Client: This site is chemically mixed. It puts greasy and aromatic side chains beside basic ones, with loops whose backbone offers hydrogen bonds. One small binder has to satisfy all of that. What are we working with?

Consultant: The target is a sulfotransferase family 2 domain-containing protein from Phaeodactylibacter sp.; the binder is a 77-residue minibinder. Nothing here is measured: the structures are predicted, and each effect on binding is a computed call that rests on how a model rates the interface.

Client: Here are the two sequences.
Target: MKLFRDLSSIFKGKEAASANQMYPELLCIHIPKTAGRTFRQALKCHYGEDGVLTLDHQFLKKRNETLEDYPVRNYPVVHGHLFFDQLQPFATPASRWITWLRHPVERVLSNYFFYCTNGYVTRKKKDPHLQLMTLEEYVHLPKKRNVMTRFLGELQLRDCFFVGLQEHYSEDLGQLAKKLNWSLPVEHFQLRINVNSSKPNLHQAISKDSRQVIAALNTEDMALYEEATWLRSQGYWRPRFLT
Starting binder: MDKEEVKKLVYELFDKLDKLVSDDDDIKIPGVFLTDDSIIIVIVITSPDPDNPNKKKEITILLNKTLKELKEFIDSL

Here is the predicted structure of the unmutated complex.
């Protein structure tokens, strides 16, 4: 009796979702180092683990797969390190584009420190993998420049349902949640970072001159971030039903 | 900046610091970054928590030194 009720509920729910031609409802482009893990947890809280398809363009490339190899249209949400051009063929008239941006200098620095954290020395291991790529070498790599612009491609910020800024994550998630009529526990409104109260801020160690070089190498992303900041200041993505 | 000399100094730094910490401590250098004329070294020391004996307390130290300053610092240890 209990098993029959469980199976019936599962099948009815899944059949209704699969028959809904409005999927995906949300197409979320996770630009590397822009609040993506924190936002993915909020999506899973609302839609459940099975409601969020998470993919990465590098995993697809390694597996020699494309999005066509996945049941993208069975999911209300698609999220991950995916380019606009990869996702666009799966958009419906009801699909809503969401992305998060970050100040380009801070995003590049975060990516550098993450990429180059492989230098590891312990008692057990004098690391044979200690790689000392300089910040200057890193920021001149073509693939590391204008990353946000590359992910968005032809997607215009004005055509997004929502654009959040990592620097304002709690407020912007609140605005998005209101637009989507979400109820989220308060812990989802905090940007998730590795919390270690004694950990130094590596970004503060980077000189103003180095920051200016990074900005000069990322002019398209700088302009994109300025546009996003201006549109946000005008309330472009704010909910219309709050009053 | 001579990357092989930096590697040598990082290993020497680790060995000297390892001798200075207690046997109950764990020490590691998870990251070394080369910016401008500076070497940034992240040092993590994990010790038993005196307030919670079954837990560990982690301290992160950041060194930001020129090559000359790093060598002088290591020599002073």

Consultant: In the starting model, the binder's helix 1 runs along target residues V121 to L132, with K3 reaching E137 and D18 reaching R123. Binder strand 2 brings F33 to a greasy patch of Y112, F113, C116 and L202, and strand 4 lies near K199 and P200. This start is the current lead.

Client: The first mutant pairs F14Q with P30S. What do those residues do?

Consultant: F14, on helix 1, lies against target V121, T122, R123 and K126. P30, in a loop, rests on Y120. The double mutant is computed to be neutral, so the current lead stays. Q14 keeps V121 and T122 but loses R123 and K126, while S30 makes only light contact with T117 and Y120. The contacts shrink without a clear penalty, and they don't explain why.

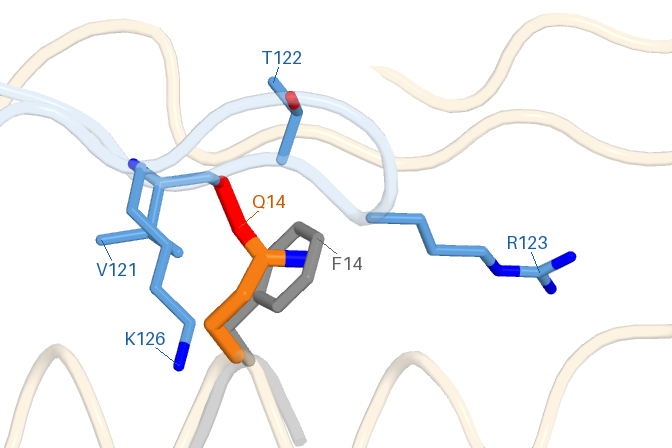
Close-up of F14Q, with the old side chain in gray, the new one in orange and target residues V121, T122, R123 and K126 in blue. Dashes in these pictures mark polar contacts in a single prediction; the text goes by what most predictions agree on, which may be fewer bonds.

Client: And E58A, on strand 4?

Consultant: E58 has no lasting contact with the target. The mutation ranks level with the current lead, which is kept. A58 gains a hydrogen bond from its backbone to target S198. Losing an acid that had no partner probably costs little.

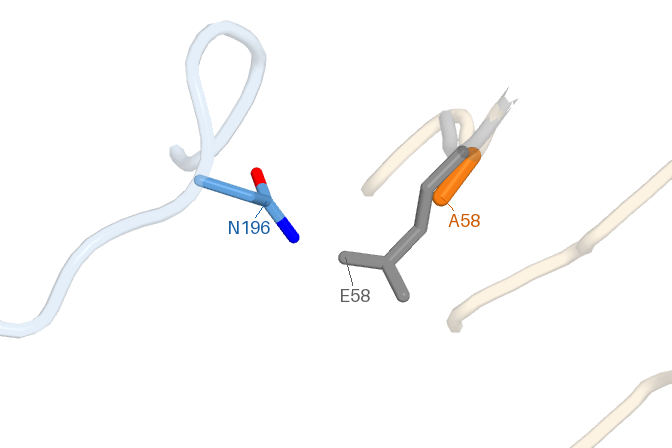
Close-up of E58A, with target residue N196 drawn.

Client: Next, F14Y together with F33M.

Consultant: F14 has the contacts I described, and F33 sits on strand 2 against target Y112, F113, C116 and L202. The pair is predicted neither to strengthen nor to weaken binding, and the lead doesn't change. Y14 still covers V121, T122 and R123 and adds a hydrogen bond to the backbone of R123. M33 touches the same four residues as F33. Both swaps keep a large side chain with much the same neighbors, which fits a flat result.

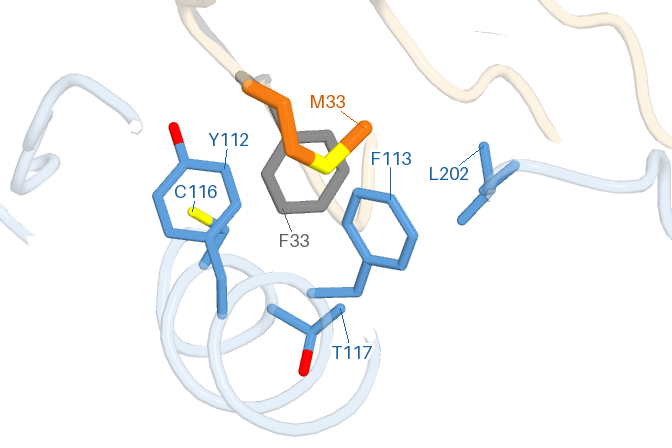
Close-up of F33M, with target residues Y112, F113, C116, T117 and L202 drawn.

Client: What about V32L, in the loop before strand 2?

Consultant: V32 touches target L130 and L132. V32L is predicted to weaken binding, so it is dropped. The model can't place L32 reliably, so there are no new contacts to read. Perhaps the larger side chain is hard to fit here, but that is only a guess.

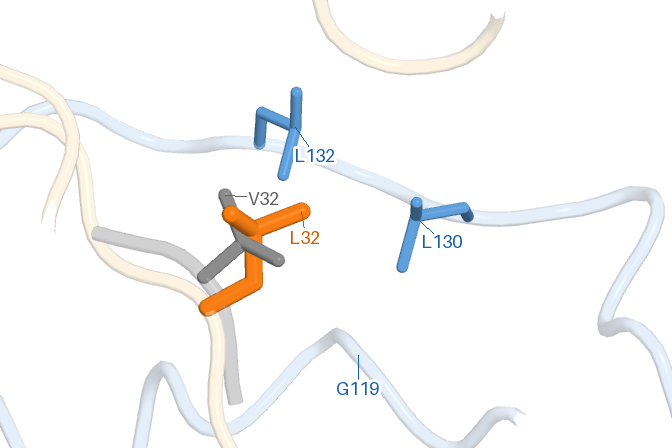
Close-up of V32L, with target residues G119, L130 and L132 drawn.

Client: I59L, on strand 4?

Consultant: I59 makes no lasting target contact. The mutation is computed to be neutral and isn't carried forward. L59 makes none either, so one greasy side chain replaces another away from the interface.

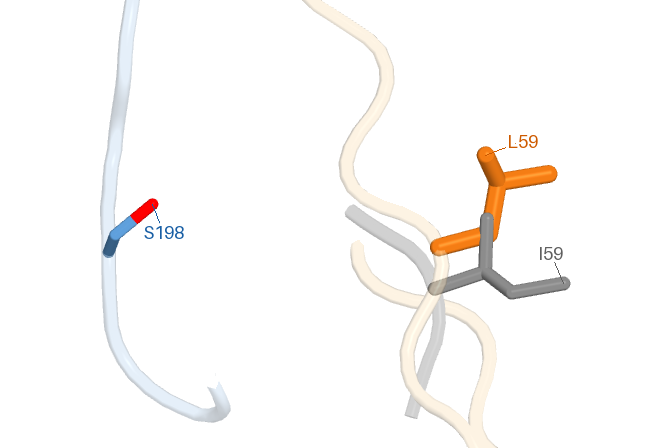
Close-up of I59L, with target residue S198 drawn.

Client: Its neighbor, then: T60N.

Consultant: T60 sits against target K199 and P200. T60N ranks about even with the current lead, which remains in place. N60 only grazes S198 and K199 and has lost P200. A small polar residue gives way to another, which may be why little changes.

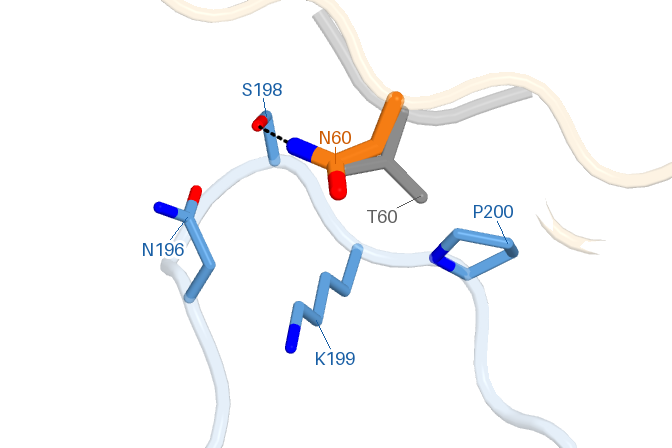
Close-up of T60N, with target residues N196, S198, K199 and P200 drawn.

Client: Back to strand 2, with F33I alone.

Consultant: F33 covers target Y112, F113, C116 and L202. F33I ranks far higher than the current lead and replaces it. I33 keeps Y112, F113 and C116 but gives up L202, and the binder's K7 loses its contact with L130. The gain comes despite fewer contacts. A likely reason is that a smaller aliphatic side chain suits this greasy patch better than a bulky ring.

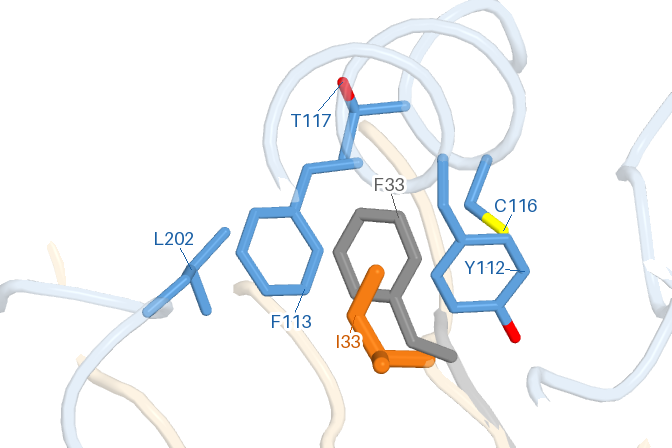
Close-up of F33I, with target residues Y112, F113, C116, T117 and L202 drawn.

Client: On that new lead, F14H with T60Y?

Consultant: F14 now touches target V121, T122 and R123, and T60 still meets K199 and P200. The double mutant is predicted to weaken binding, so the lead stands. H14 loses R123, while Y60 keeps its partners and adds S198. Elsewhere, binder D26 loses a salt bridge with R123, and L62 loses L202. The weaker hold on R123 may matter, but this mutant can't say which mutation is to blame.

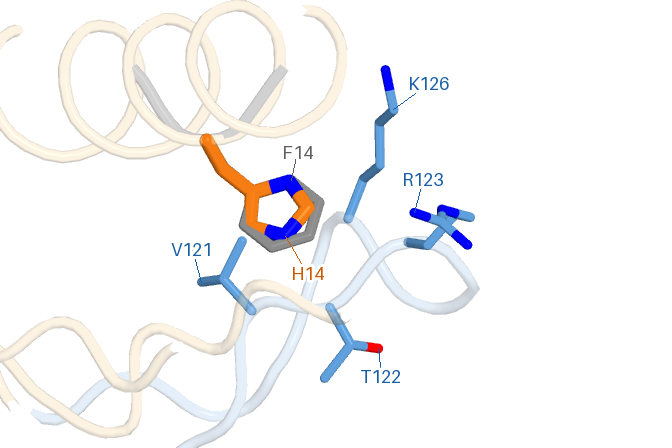
Close-up of F14H, with target residues V121, T122, R123 and K126 drawn.

Client: Then F14H with I59T instead?

Consultant: F14 has the same three neighbors, and I59 just brushes target S198. This version is computed to be neutral, and the lead is unchanged. H14 again keeps V121 and T122 without R123, and T59 still brushes S198. The D26 salt bridge with R123 disappears here too, so that loss alone doesn't account for the previous drop.

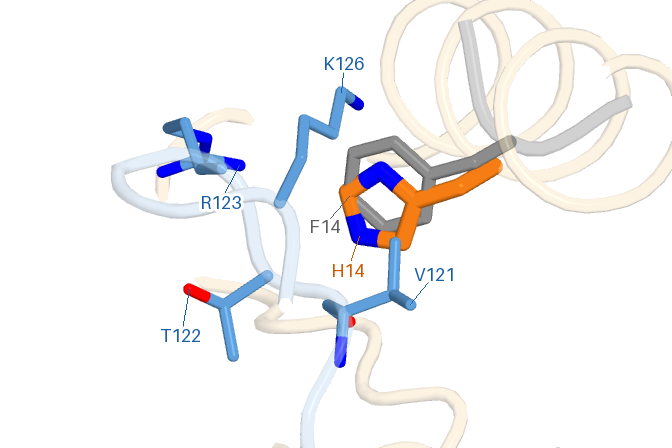
Close-up of F14H in the mutant that also carries I59T, with target residues V121, T122, R123 and K126 drawn.

Client: A triple mutant: F14W, I29L and E58D.

Consultant: F14 touches target V121, T122 and R123. I29, in a loop, pairs backbone to backbone with V121 and also rests its side chain there. E58 lightly meets N196 and S198. The triple mutant is computed to be strongly unfavorable and is set aside. W14 and L29 keep the contacts of the residues they replace, while D58 has none that last. D26 loses its salt bridge with R123, and T35 loses L135. Those contacts don't explain so large a drop, and the three mutations can't be separated.

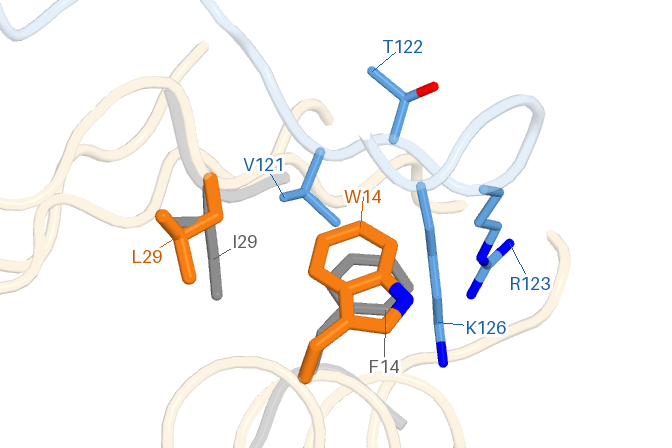
Close-up of F14W and I29L, with target residues V121, T122, R123 and K126 drawn.

Client: V10L, on helix 1, looks mild.

Consultant: V10 has only slight contact with target V121 and L130. Even so, V10L ranks far lower, and the lead holds. L10 makes no lasting contact, and binder residues T35 and D36 lose L135 and S210. The added bulk may disturb a tight fit, though the contacts don't prove it.

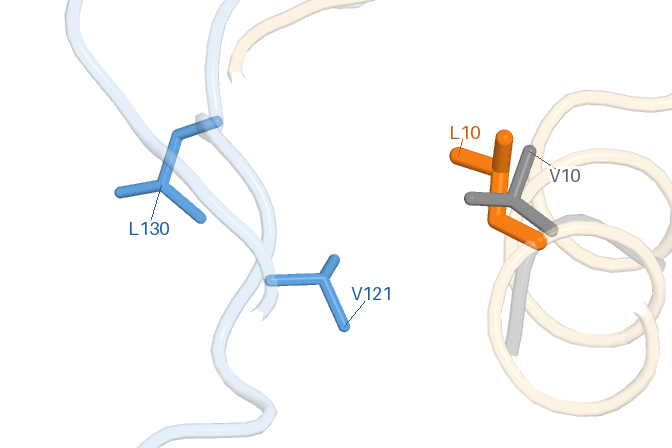
Close-up of V10L, with target residues V121 and L130 drawn.

Client: And K3L, near the start of that helix?

Consultant: K3 does three things: its side chain hydrogen-bonds to the backbone of target L132, it lies against L132, and it forms a salt bridge with E137. K3L is predicted to weaken binding greatly and is rejected. The model gives no trustworthy position for L3. Leucine has no charge to pair with E137, which is the likeliest reason.

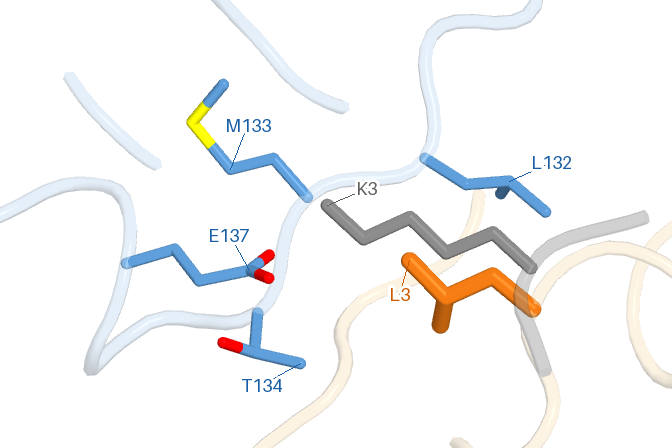
Close-up of K3L, with target residues L132, M133, T134 and E137 drawn.

Client: What if I33F comes back, along with I41L?

Consultant: I33 covers target Y112, F113 and C116. I41, on strand 3, has no lasting target contact. The pair is computed to be strongly unfavorable, so I33 stays in the lead. F33 regains L202 but loses C116, and L41 remains without a partner. This agrees with the earlier preference for isoleucine over the larger ring, although I41L may contribute.

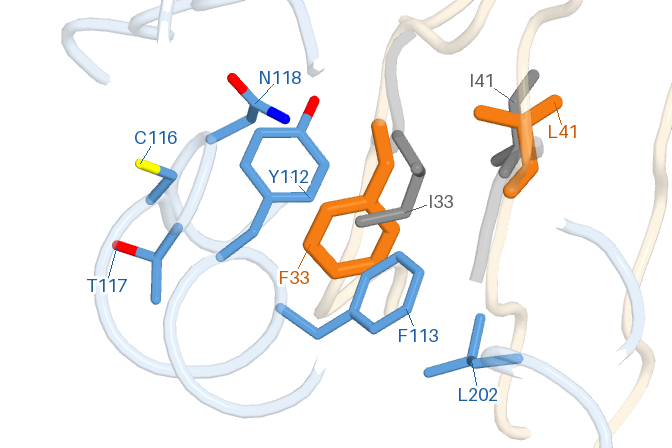
Close-up of I33F and I41L, with target residues Y112, F113, C116, T117, N118 and L202 drawn.

Client: L62D would put an acid near K199. Does that help?

Consultant: L62, on strand 4, touches target P200 and L202. L62D ranks far below the current lead and isn't kept. D62 does form a salt bridge with K199 and still touches L202, but it loses P200. The new charge pair probably doesn't repay placing an acid among greasy neighbors.

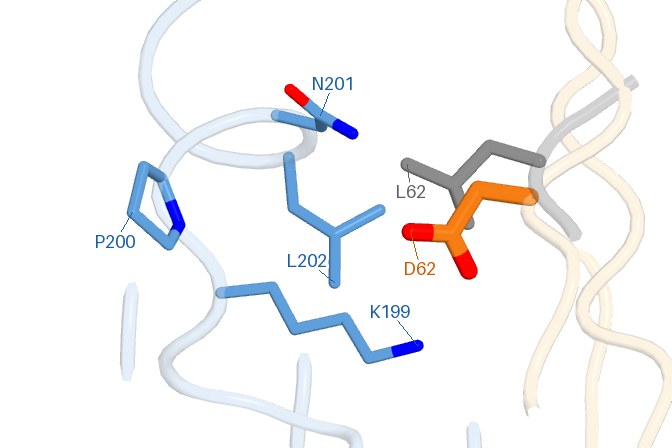
Close-up of L62D, with target residues K199, P200, N201 and L202 drawn.

Client: Another triple: V32P, T60Y and K71E.

Consultant: V32 now has light contact with target C116, L130, Q131 and L132. T60 meets K199 and P200, and K71, on helix 2, has no lasting contact. The triple mutant is predicted to strengthen binding and becomes the current lead. P32 settles against L132, Y60 keeps K199 and P200, and E71 still touches nothing lasting. S22 gains a backbone hydrogen bond to R123. The larger Y60 and the compact P32 may both suit their neighbors, but the credit can't be divided.

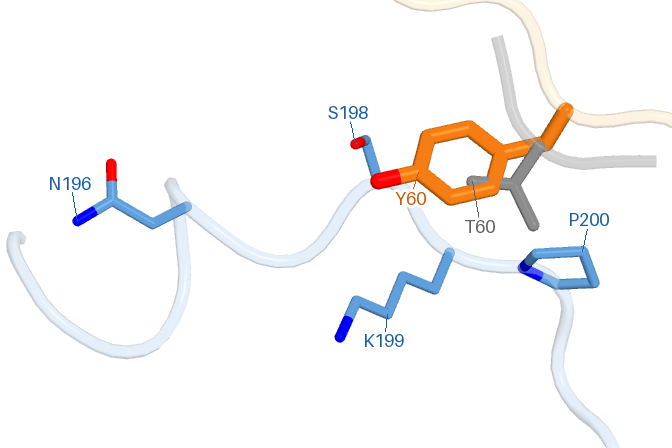
Close-up of T60Y, with target residues N196, S198, K199 and P200 drawn.

Client: On top of that, K7R with I27L?

Consultant: K7, on helix 1, hydrogen-bonds to the backbone of target P128 and touches L132. I27, on strand 1, lightly meets V121, T122 and R123. The pair is computed to be favorable, and this mutant takes over as the lead. R7 keeps L132 but not the bond to P128, and L27 keeps slight contact with V121 and T122. K3 regains its hydrogen bond to the backbone of L132, while D15 and D26 lose salt bridges with K126 and R123. The contacts are mixed and don't explain the gain.

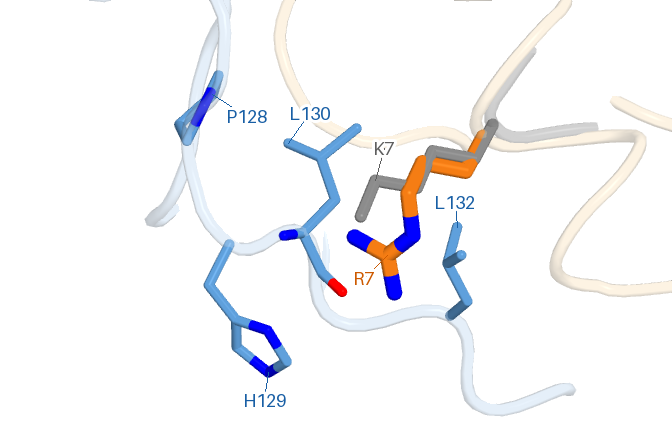
Close-up of K7R, with target residues P128, H129, L130 and L132 drawn.

Client: So where does that leave us?

Consultant: That last mutant is the best overall. It carries F33I, V32P, T60Y, K71E, K7R and I27L, and it ranks far higher than the start, with a confidently predicted interface. Whether it binds in reality is unknown.
Final binder: MDKEEVRKLVYELFDKLDKLVSDDDDLKIPGPILTDDSIIIVIVITSPDPDNPNKKKEIYILLNKTLKELEEFIDSL

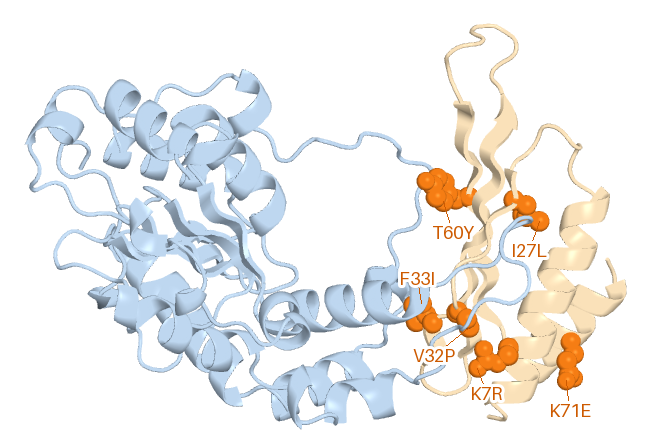
The whole final complex, with the target in pale blue, the binder in pale orange and the side chains that differ from the start as orange spheres.

Client: What does this target want from a binder?

Consultant: The predictions favor these features:

On helix 1, they favor a lysine at 3, which can pair with target E137 and reach the backbone of L132; leucine there is costly. They favor valine over leucine at 10. In the final model, Y11 bonds to D127 and the backbone of P128, and D18 pairs with R123, though neither was varied. Position 14 looks tolerant: Q, Y and H each appear in a neutral pair. Tryptophan appears only in a poor triple, so it remains in doubt.

On strand 2, position 33 carries the clearest lesson: a modest aliphatic side chain, isoleucine, against Y112, F113 and C116, rather than phenylalanine. Just before it, at 32, avoid leucine; proline is promising, but it was tested only in company.

On strand 4, keep 62 greasy, beside P200, and avoid an acid there even with K199 close by. Tyrosine at 60 sits in the best design but also in a weaker pair, so its own value is unsettled.

Finally, protect the backbone hydrogen bonds that I29, G31 and L34 make to the target. And don't judge a mutation by counting its contacts: F33I loses one and still ranks far higher.